User: The target is a bacterial protein with a thioredoxin-like fold. Where does this nanobody sit on it?

Target: MEIRVLGPGCPPCDMLMQRTMAVLSELGIRADIRHVTDIAAIADYGVVSTPALIIDGVVKSVGSVPSPDRIAGWLDEATRERGEGED

Starting nanobody: QVQLQESGGGLVQAGGSLRLSCAASGTISSLNLMGWYRQAPGKERELVAGITSNGITAYADSVKGRFTISRDNAKNTVYLQMNSLKPEDTAVYYCAVKLFGRRAYTPDDEYWGQGTQVTVSS

Modelled complex:
């Protein structure tokens, strides 16, 4: 599972990163998590605001820090989908 | 009441390597996040790498492939192996420990080291 948090190192971006890591840890889900802070790289994703959460290349949220329950739902969905597409 | 002991910074030539260590003592919750942030002069502090108590890792995109975070839960110690260092990695590196309460996804307590200077000369 690939996760990207986009944002230029602001407090909301850090909160999104921490919350996502905590939810992953609680669910026992492994992921490749990166924080993308470079403005040009962020622009390449085409998002209209930050922080942004991207799971397996799909934008889930922009401009806010989603609740833990919303994040957990997206991670559970991605885990089920990867079972079909993994290897 | 967590105390942090940082070590391993210094001056290194571009392309070189350093290994940072941070040992935490005190009462630590079962769900926690340990790692490093860095701050260069005139810039915002940024996450470099983090690792949760059960091994979930995250990296700044700028350091992925060059830096590796690991932890020894028996010693409550986190390590950052920094390879292929560049002058832009020059910053003060702060060890951080963030404790999560039950189901709380914001840290209940945050603890920060004093910071260690990493200087990469060209």
């Amino acid at each position: 599972m690939e996760i990207r948090v986009l944002g230029p190192g602001c407090p909301p971006c850090d909160m999104l990163m921490q919350r996502t890591m905590a939810v992953l840890s609680e669910l026992g889900i492994r992921a490749d998590i990166r924080h993308v802070t470079d403005i040009a790289a962020i622009a390449d994703y085409g998002v209209v605001s930050t922080p942004a959460l991207i799971i397996d290349g799909v934008v889930k949220s922009v401009g806010s820090v989603p609740s833990p329950d919303r994040i957990a739902g997206w991670l559970d969905e991605a885990t089920r989908e990867r079972g079909e597409g993994e290897d | 009441q967590v105390q942090l002991q940082e070590s391993g910074g210094g001056l290194v030539q571009a392309g070189g390597s350093l290994r940072l260590s941070c040992a935490a003592s005190g009462t630590i919750s079962s769900l926690n996040l340990m790692g490093w942030y860095r701050q260069a002069p005139g810039k915002e502090r940024e996450l470099v790498a983090g690792i949760t108590s059960n091994g979930i890792t995250a990296y700044a995109d700028s350091v992925k492939g060059r830096f590796t975070i690991s932890r020894d839960n028996a010693k409550n110690t986190v390590y950052l192996q920094m390879n292929s260092l560049k002058p832009e990695d020059t910053a003060v590196y702060y060890c951080a420990v963030k404790l999560f309460g039950r189901r709380a996804y914001t840290p209940d307590d945050e603890y920060w080291g004093q910071g260690t200077q990493v200087t990469v000369s060209s």

Expert: It covers a helix carrying the target's Gln18, Met21 and Ser25, and pairs with the neighbouring strand at Ile33 and His35. All structures and binding outcomes here are computed predictions, not measurements. Numbering is sequential along each chain, with no antibody scheme.

User: The first step gives the binder lysine in place of Tyr59 and leucine in place of Lys98. Is it stronger or weaker?

Expert: Neither; predicted binding is about equal, so the starting design remains the incumbent, the best so far. Position 59 in CDR2 bonds to the target strand through its backbone, which lysine also supplies. In CDR3, Leu98 still meets the target's Gln18 but loses the salt bridge to Asp14, suggesting that bridge is dispensable.

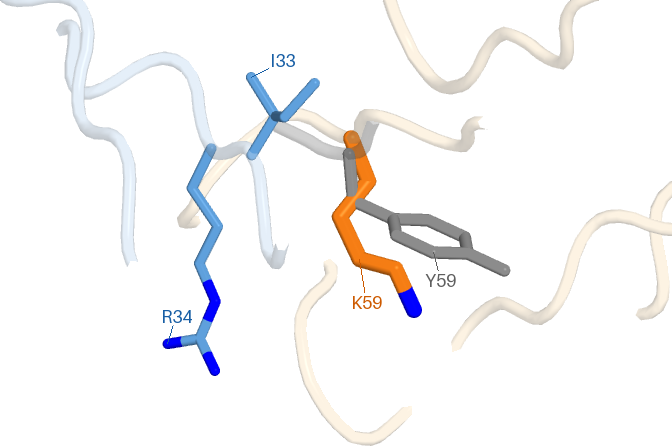
Lysine (orange) in place of Tyr59 (gray), with the target's Ile33 and Arg34 (blue). Each close-up shows one of several predicted models, with close polar atoms joined by dashes; some don't hold up in repeat predictions, and the text doesn't count them.

User: How does binding shift with histidine in place of Asn54 and arginine in place of Lys98?

Expert: It is predicted to weaken. Asn54 hydrogen-bonds to the target's Ser25, which histidine only grazes, while Arg98 trades the bridge to the target's Asp14 for a hydrogen bond to Gln18. Neither substitution can be blamed alone.

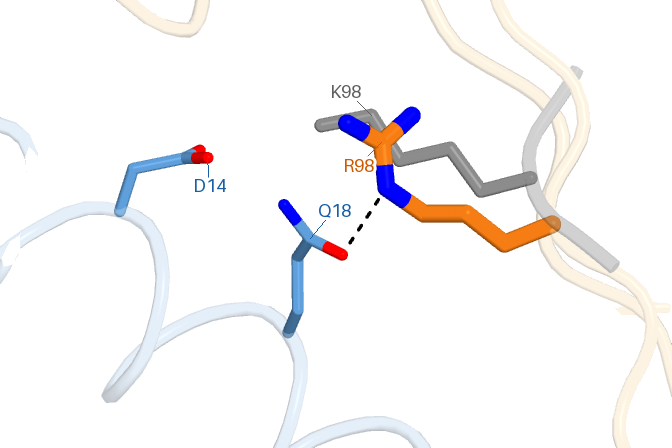
Arginine in place of Lys98, with the target's Asp14 and Gln18.

User: Is binding worse with tryptophan in place of Ile51 and asparagine in place of Phe100?

Expert: Yes, far worse in the prediction, with no reliable bound arrangement. In the incumbent, Ile51 hardly reaches the target's Met21, and Phe100 rests on its Ala22. Tryptophan's bulk may distort CDR2, while asparagine removes a nonpolar surface.

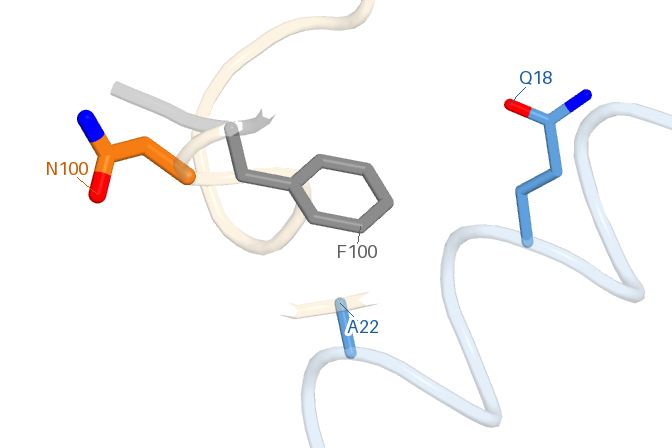
Asparagine in place of Phe100, with the target's Gln18 and Ala22.

User: What happens to affinity with leucine in place of Thr52 and histidine in place of Asn54?

Expert: Predicted affinity falls sharply, and the binder's placement becomes uncertain. Both original residues sit against the target's Ser25, with Thr52 also on Met21, so two larger side chains may crowd the helix.

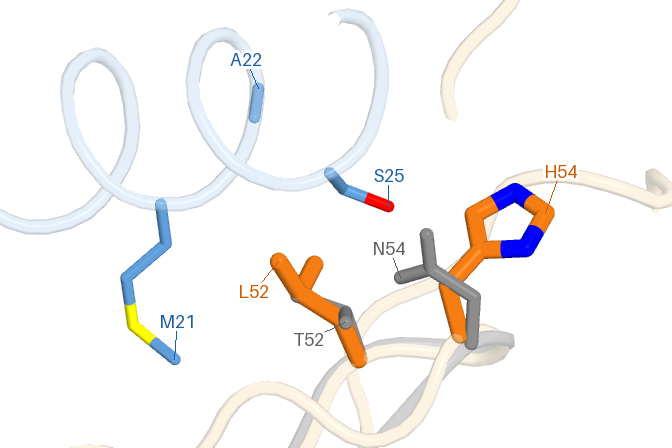
Leucine and histidine in place of Thr52 and Asn54, overlaid on the earlier pose, with the target's Met21, Ala22 and Ser25.

User: Would you keep or drop aspartate in place of Gly50 with glutamate in place of Ile51?

Expert: Drop them; modelled binding suffers badly, and no convincing complex forms. Both original residues skim the target's Met21, and two negative charges probably suit that greasy neighbourhood poorly.

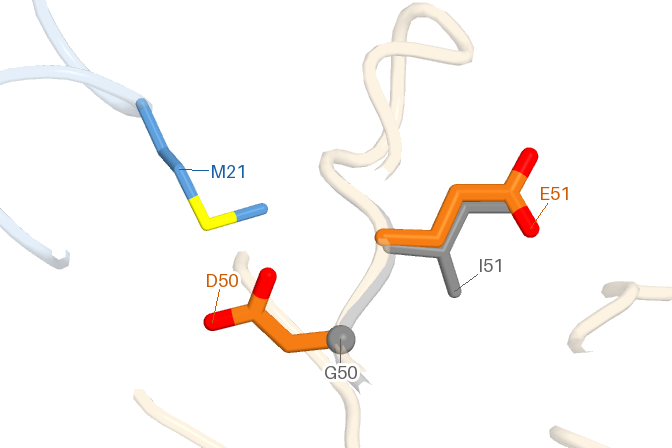
Aspartate and glutamate in place of Gly50 and Ile51, overlaid on the earlier pose, with the target's Met21.

User: Does leucine in place of Thr52, with glutamine in place of Tyr59, make a stronger or weaker binder?

Expert: A weaker one, by prediction. Gln59 keeps the strand pairing and adds contact with the target's Arg34. Leu52 stays on the target's Met21 but leaves Ser25, where the binder's Asn54 also loosens. Leucine may be nudging the loop away.

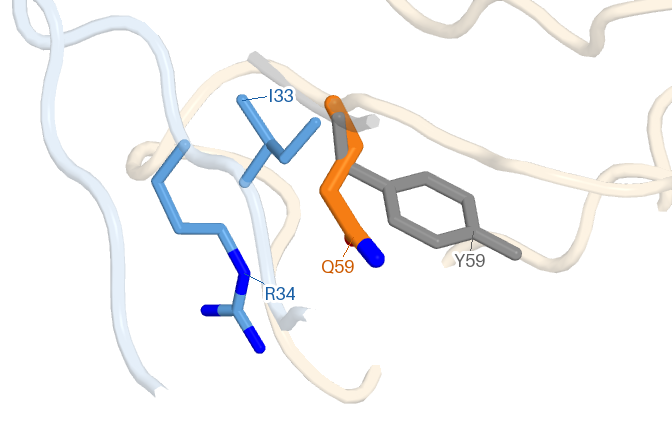
Glutamine in place of Tyr59, with the target's Ile33 and Arg34.

User: How does binding shift with valine in place of Ala104 and glutamate in place of Tyr105?

Expert: It is expected to strengthen, making this the new incumbent. Ala104 has no steady contact, whereas valine covers the target's Ala22 and Pro68, part of Tyr105's former patch. Glu105 gives up the target's Val23 and Glu26, keeps Pro68 and lies against Arg19, bonding to it through the binder's backbone. An acid plausibly suits that positive neighbour, though either substitution could drive the gain.

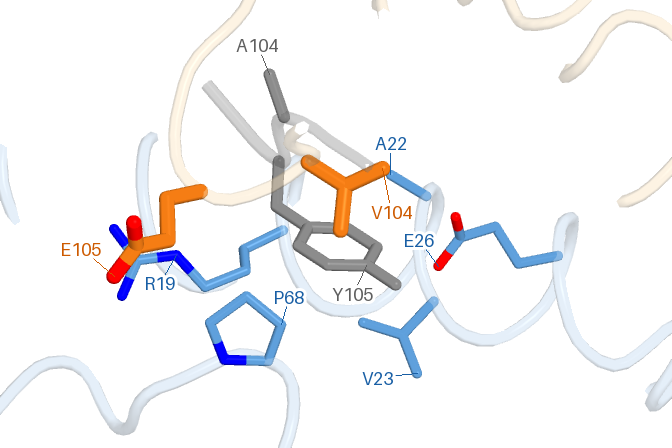
Valine and glutamate in place of Ala104 and Tyr105, with the target's Arg19, Ala22, Val23, Glu26 and Pro68.

User: Is binding worse with lysine in place of Asn54 and isoleucine in place of Thr57?

Expert: No, it is predicted to be better, and both carry forward. Lys54 rests on the target's Ser25 without asparagine's hydrogen bonds, and the binder's Thr52 now supplies one. The binder's Ile56 also gains the target's Met21, while position 57 stays marginal. The benefit may come from CDR2 settling differently.

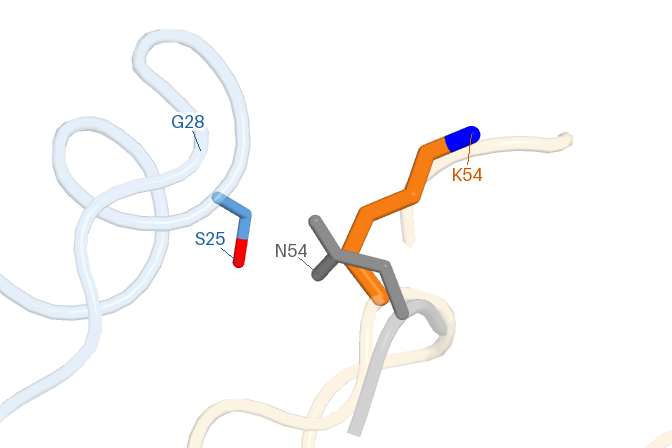
Lysine in place of Asn54, with the target's Ser25 and Gly28.

User: What happens to affinity with phenylalanine in place of Tyr59 and arginine in place of Thr106?

Expert: Computed affinity holds steady, and the incumbent stays. Phe59 preserves the backbone pairing, and Arg106 lies on the target's Met15 as threonine does.

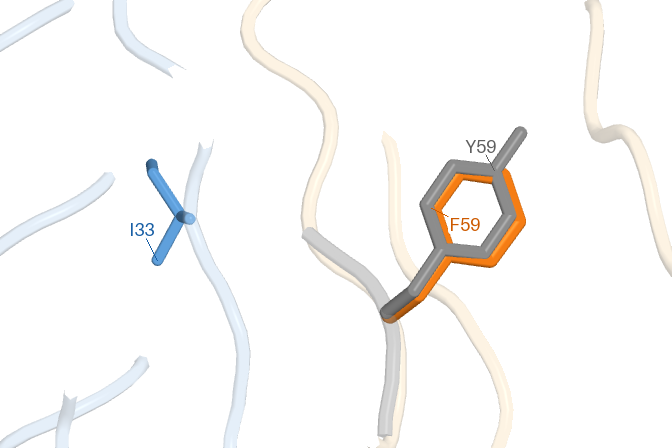
Phenylalanine in place of Tyr59, with the target's Ile33.

User: Would you keep threonine in place of Ile56 with isoleucine in place of Glu110?

Expert: Drop them; predicted binding suffers. Thr56 retains the target's Met21 and Leu24 and hydrogen-bonds to Ser25, but offers less nonpolar surface. Position 110 remains peripheral, yet the binder's Tyr37 and Lys98 lose their bonds to the target's Asp14, and Val104 leaves the target's Ala22. Poorer nonpolar packing is one possible cause.

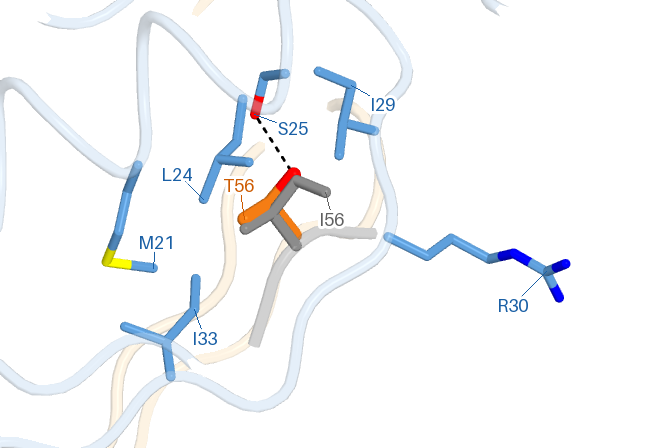
Threonine in place of Ile56, with target residues including Met21, Leu24 and Ser25.

User: Is the binder stronger or weaker with leucine in place of both Ile51 and Pro107?

Expert: Weaker, as modelled. Position 51 still only brushes the target's Met21. Leu107 largely loses proline's contact with the target's Gln18, and the binder's Thr106 leaves the target's Met15, so proline's rigidity may help shape CDR3.

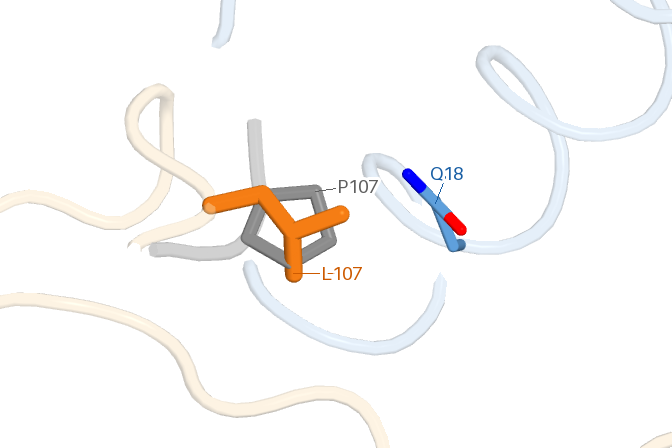
Leucine in place of Pro107, with the target's Gln18.

User: How does binding shift with glutamine in place of Lys98 and serine in place of Thr106?

Expert: It is predicted to strengthen, so this step sets a new incumbent. Gln98 stays against the target's Gln18 but loses lysine's hydrogen bond there and its bridge to Asp14. The binder's Tyr37 switches from Asp14 to Gln18. Ser106 keeps the target's Met15, now joined by the binder's Pro107, and the binder's Ala58 gains the target's Met17. A better fit around these methionines may outweigh the lost bonds.

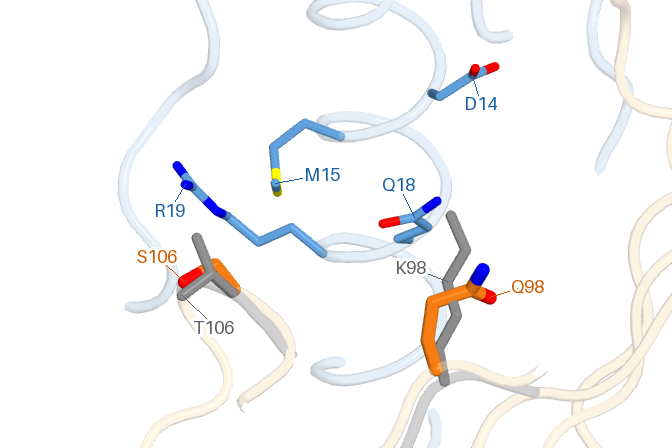
Glutamine and serine in place of Lys98 and Thr106, with the target's Asp14, Met15, Gln18 and Arg19.

User: Is binding worse with glutamate in place of Leu33 and serine in place of Phe100?

Expert: Yes, predicted binding is far worse, with no dependable docking. Between them, Leu33 and Phe100 cover the target's Gln18, Met21 and Ala22. Polar replacements probably strip away the interface's hydrophobic centre.

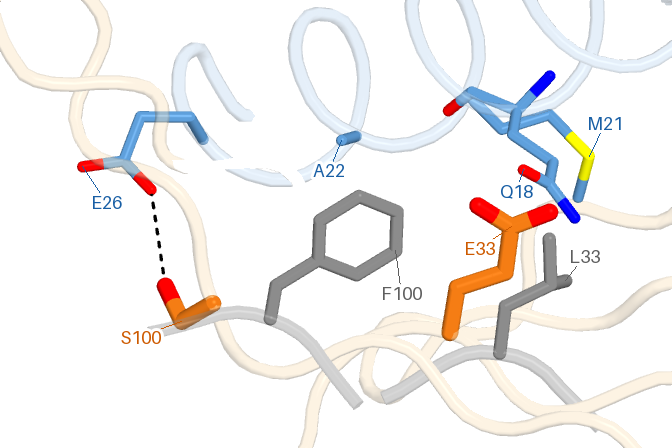
Glutamate and serine in place of Leu33 and Phe100, with the target's Gln18, Met21, Ala22 and Glu26.

User: What happens to affinity with lysine in place of Thr52 and phenylalanine in place of Ile57?

Expert: Computed affinity falls steeply, leaving no trustworthy complex. Thr52 fits against the target's Met21 and bonds to Ser25, where a long, charged lysine may lack room. Ile57 scarcely meets the target, but phenylalanine could contribute too.

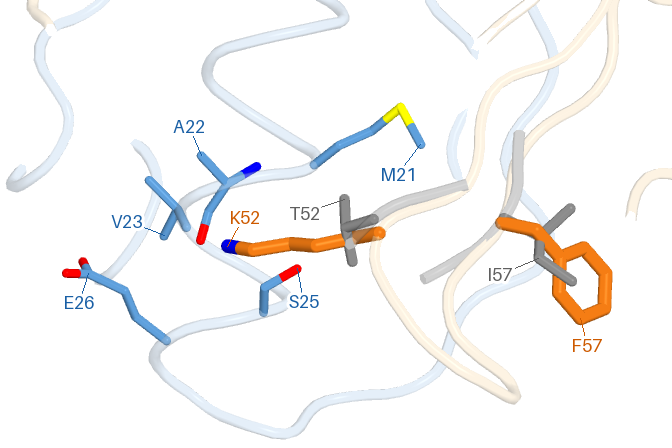
Lysine and phenylalanine in place of Thr52 and Ile57, overlaid on the earlier pose, with target residues including Met21 and Ser25.

User: Would you keep methionine in place of both Lys54 and Val104?

Expert: Drop them; binding is expected to suffer. Met54 still touches the target's Ser25, while Met104 keeps the target's Ala22, Glu26 and Pro68 and adds Val23. The contacts do not explain the loss.

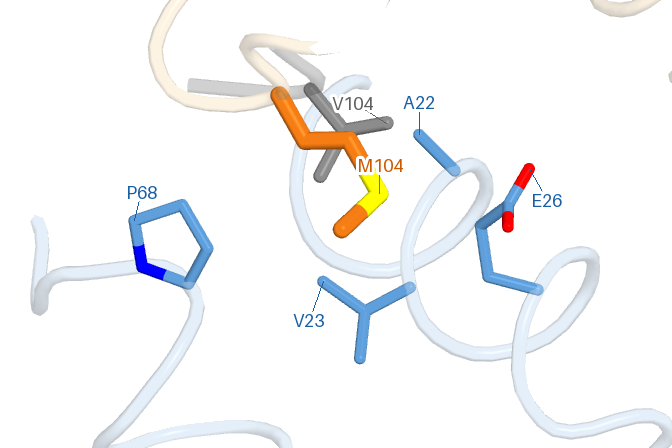
Methionine in place of Val104, with the target's Ala22, Val23, Glu26 and Pro68.

User: Is the binder stronger or weaker with valine in place of Ile56 and arginine in place of Glu105?

Expert: Weaker, according to the prediction. Val56 keeps isoleucine's partners, but Arg105 loses the target's Arg19 and Pro68, and the binder's Val104 and Ser106 shed contacts too. Repulsion from Arg19 may lift this stretch of CDR3.

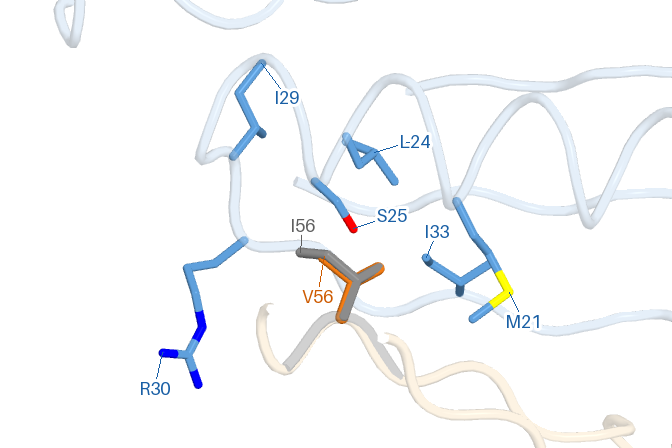
Valine in place of Ile56, with target residues including Met21, Leu24 and Ser25.

User: Which design is best overall, and what does this target want?

Expert: The best carries Lys54, Ile57, Gln98, Val104, Glu105 and Ser106, and is predicted to bind far better than the start.

Final nanobody: QVQLQESGGGLVQAGGSLRLSCAASGTISSLNLMGWYRQAPGKERELVAGITSKGIIAYADSVKGRFTISRDNAKNTVYLQMNSLKPEDTAVYYCAVQLFGRRVESPDDEYWGQGTQVTVSS

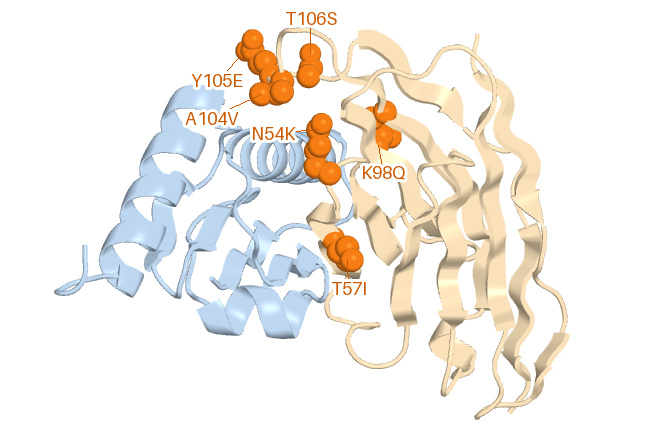
The final complex, with the target pale blue, the binder pale orange and side chains that differ from the start as orange spheres.

The predictions favor nonpolar cover for the target helix around Met21 and Ala22, supplied by the binder's Leu33, Ile56, Ala58, Phe100 and a compact Val104. They favor a small threonine at 52 and lysine at 54 beside the target's Ser25, glutamate at 105 beside its Arg19, and serine and proline at 106 and 107 against its Met15. Neutral glutamine serves at 98 without a salt bridge. The binder's Tyr59 and Asp61 hold the target strand through their backbones, with Asp61 also bridging to its Arg34, and position 59 appears tolerant of other side chains.

They disfavor larger residues at binder position 52, acids at 50 and 51, polar replacements at 33 and 100, and arginine at 105. Because every step pairs two substitutions, these single-position preferences remain inferences.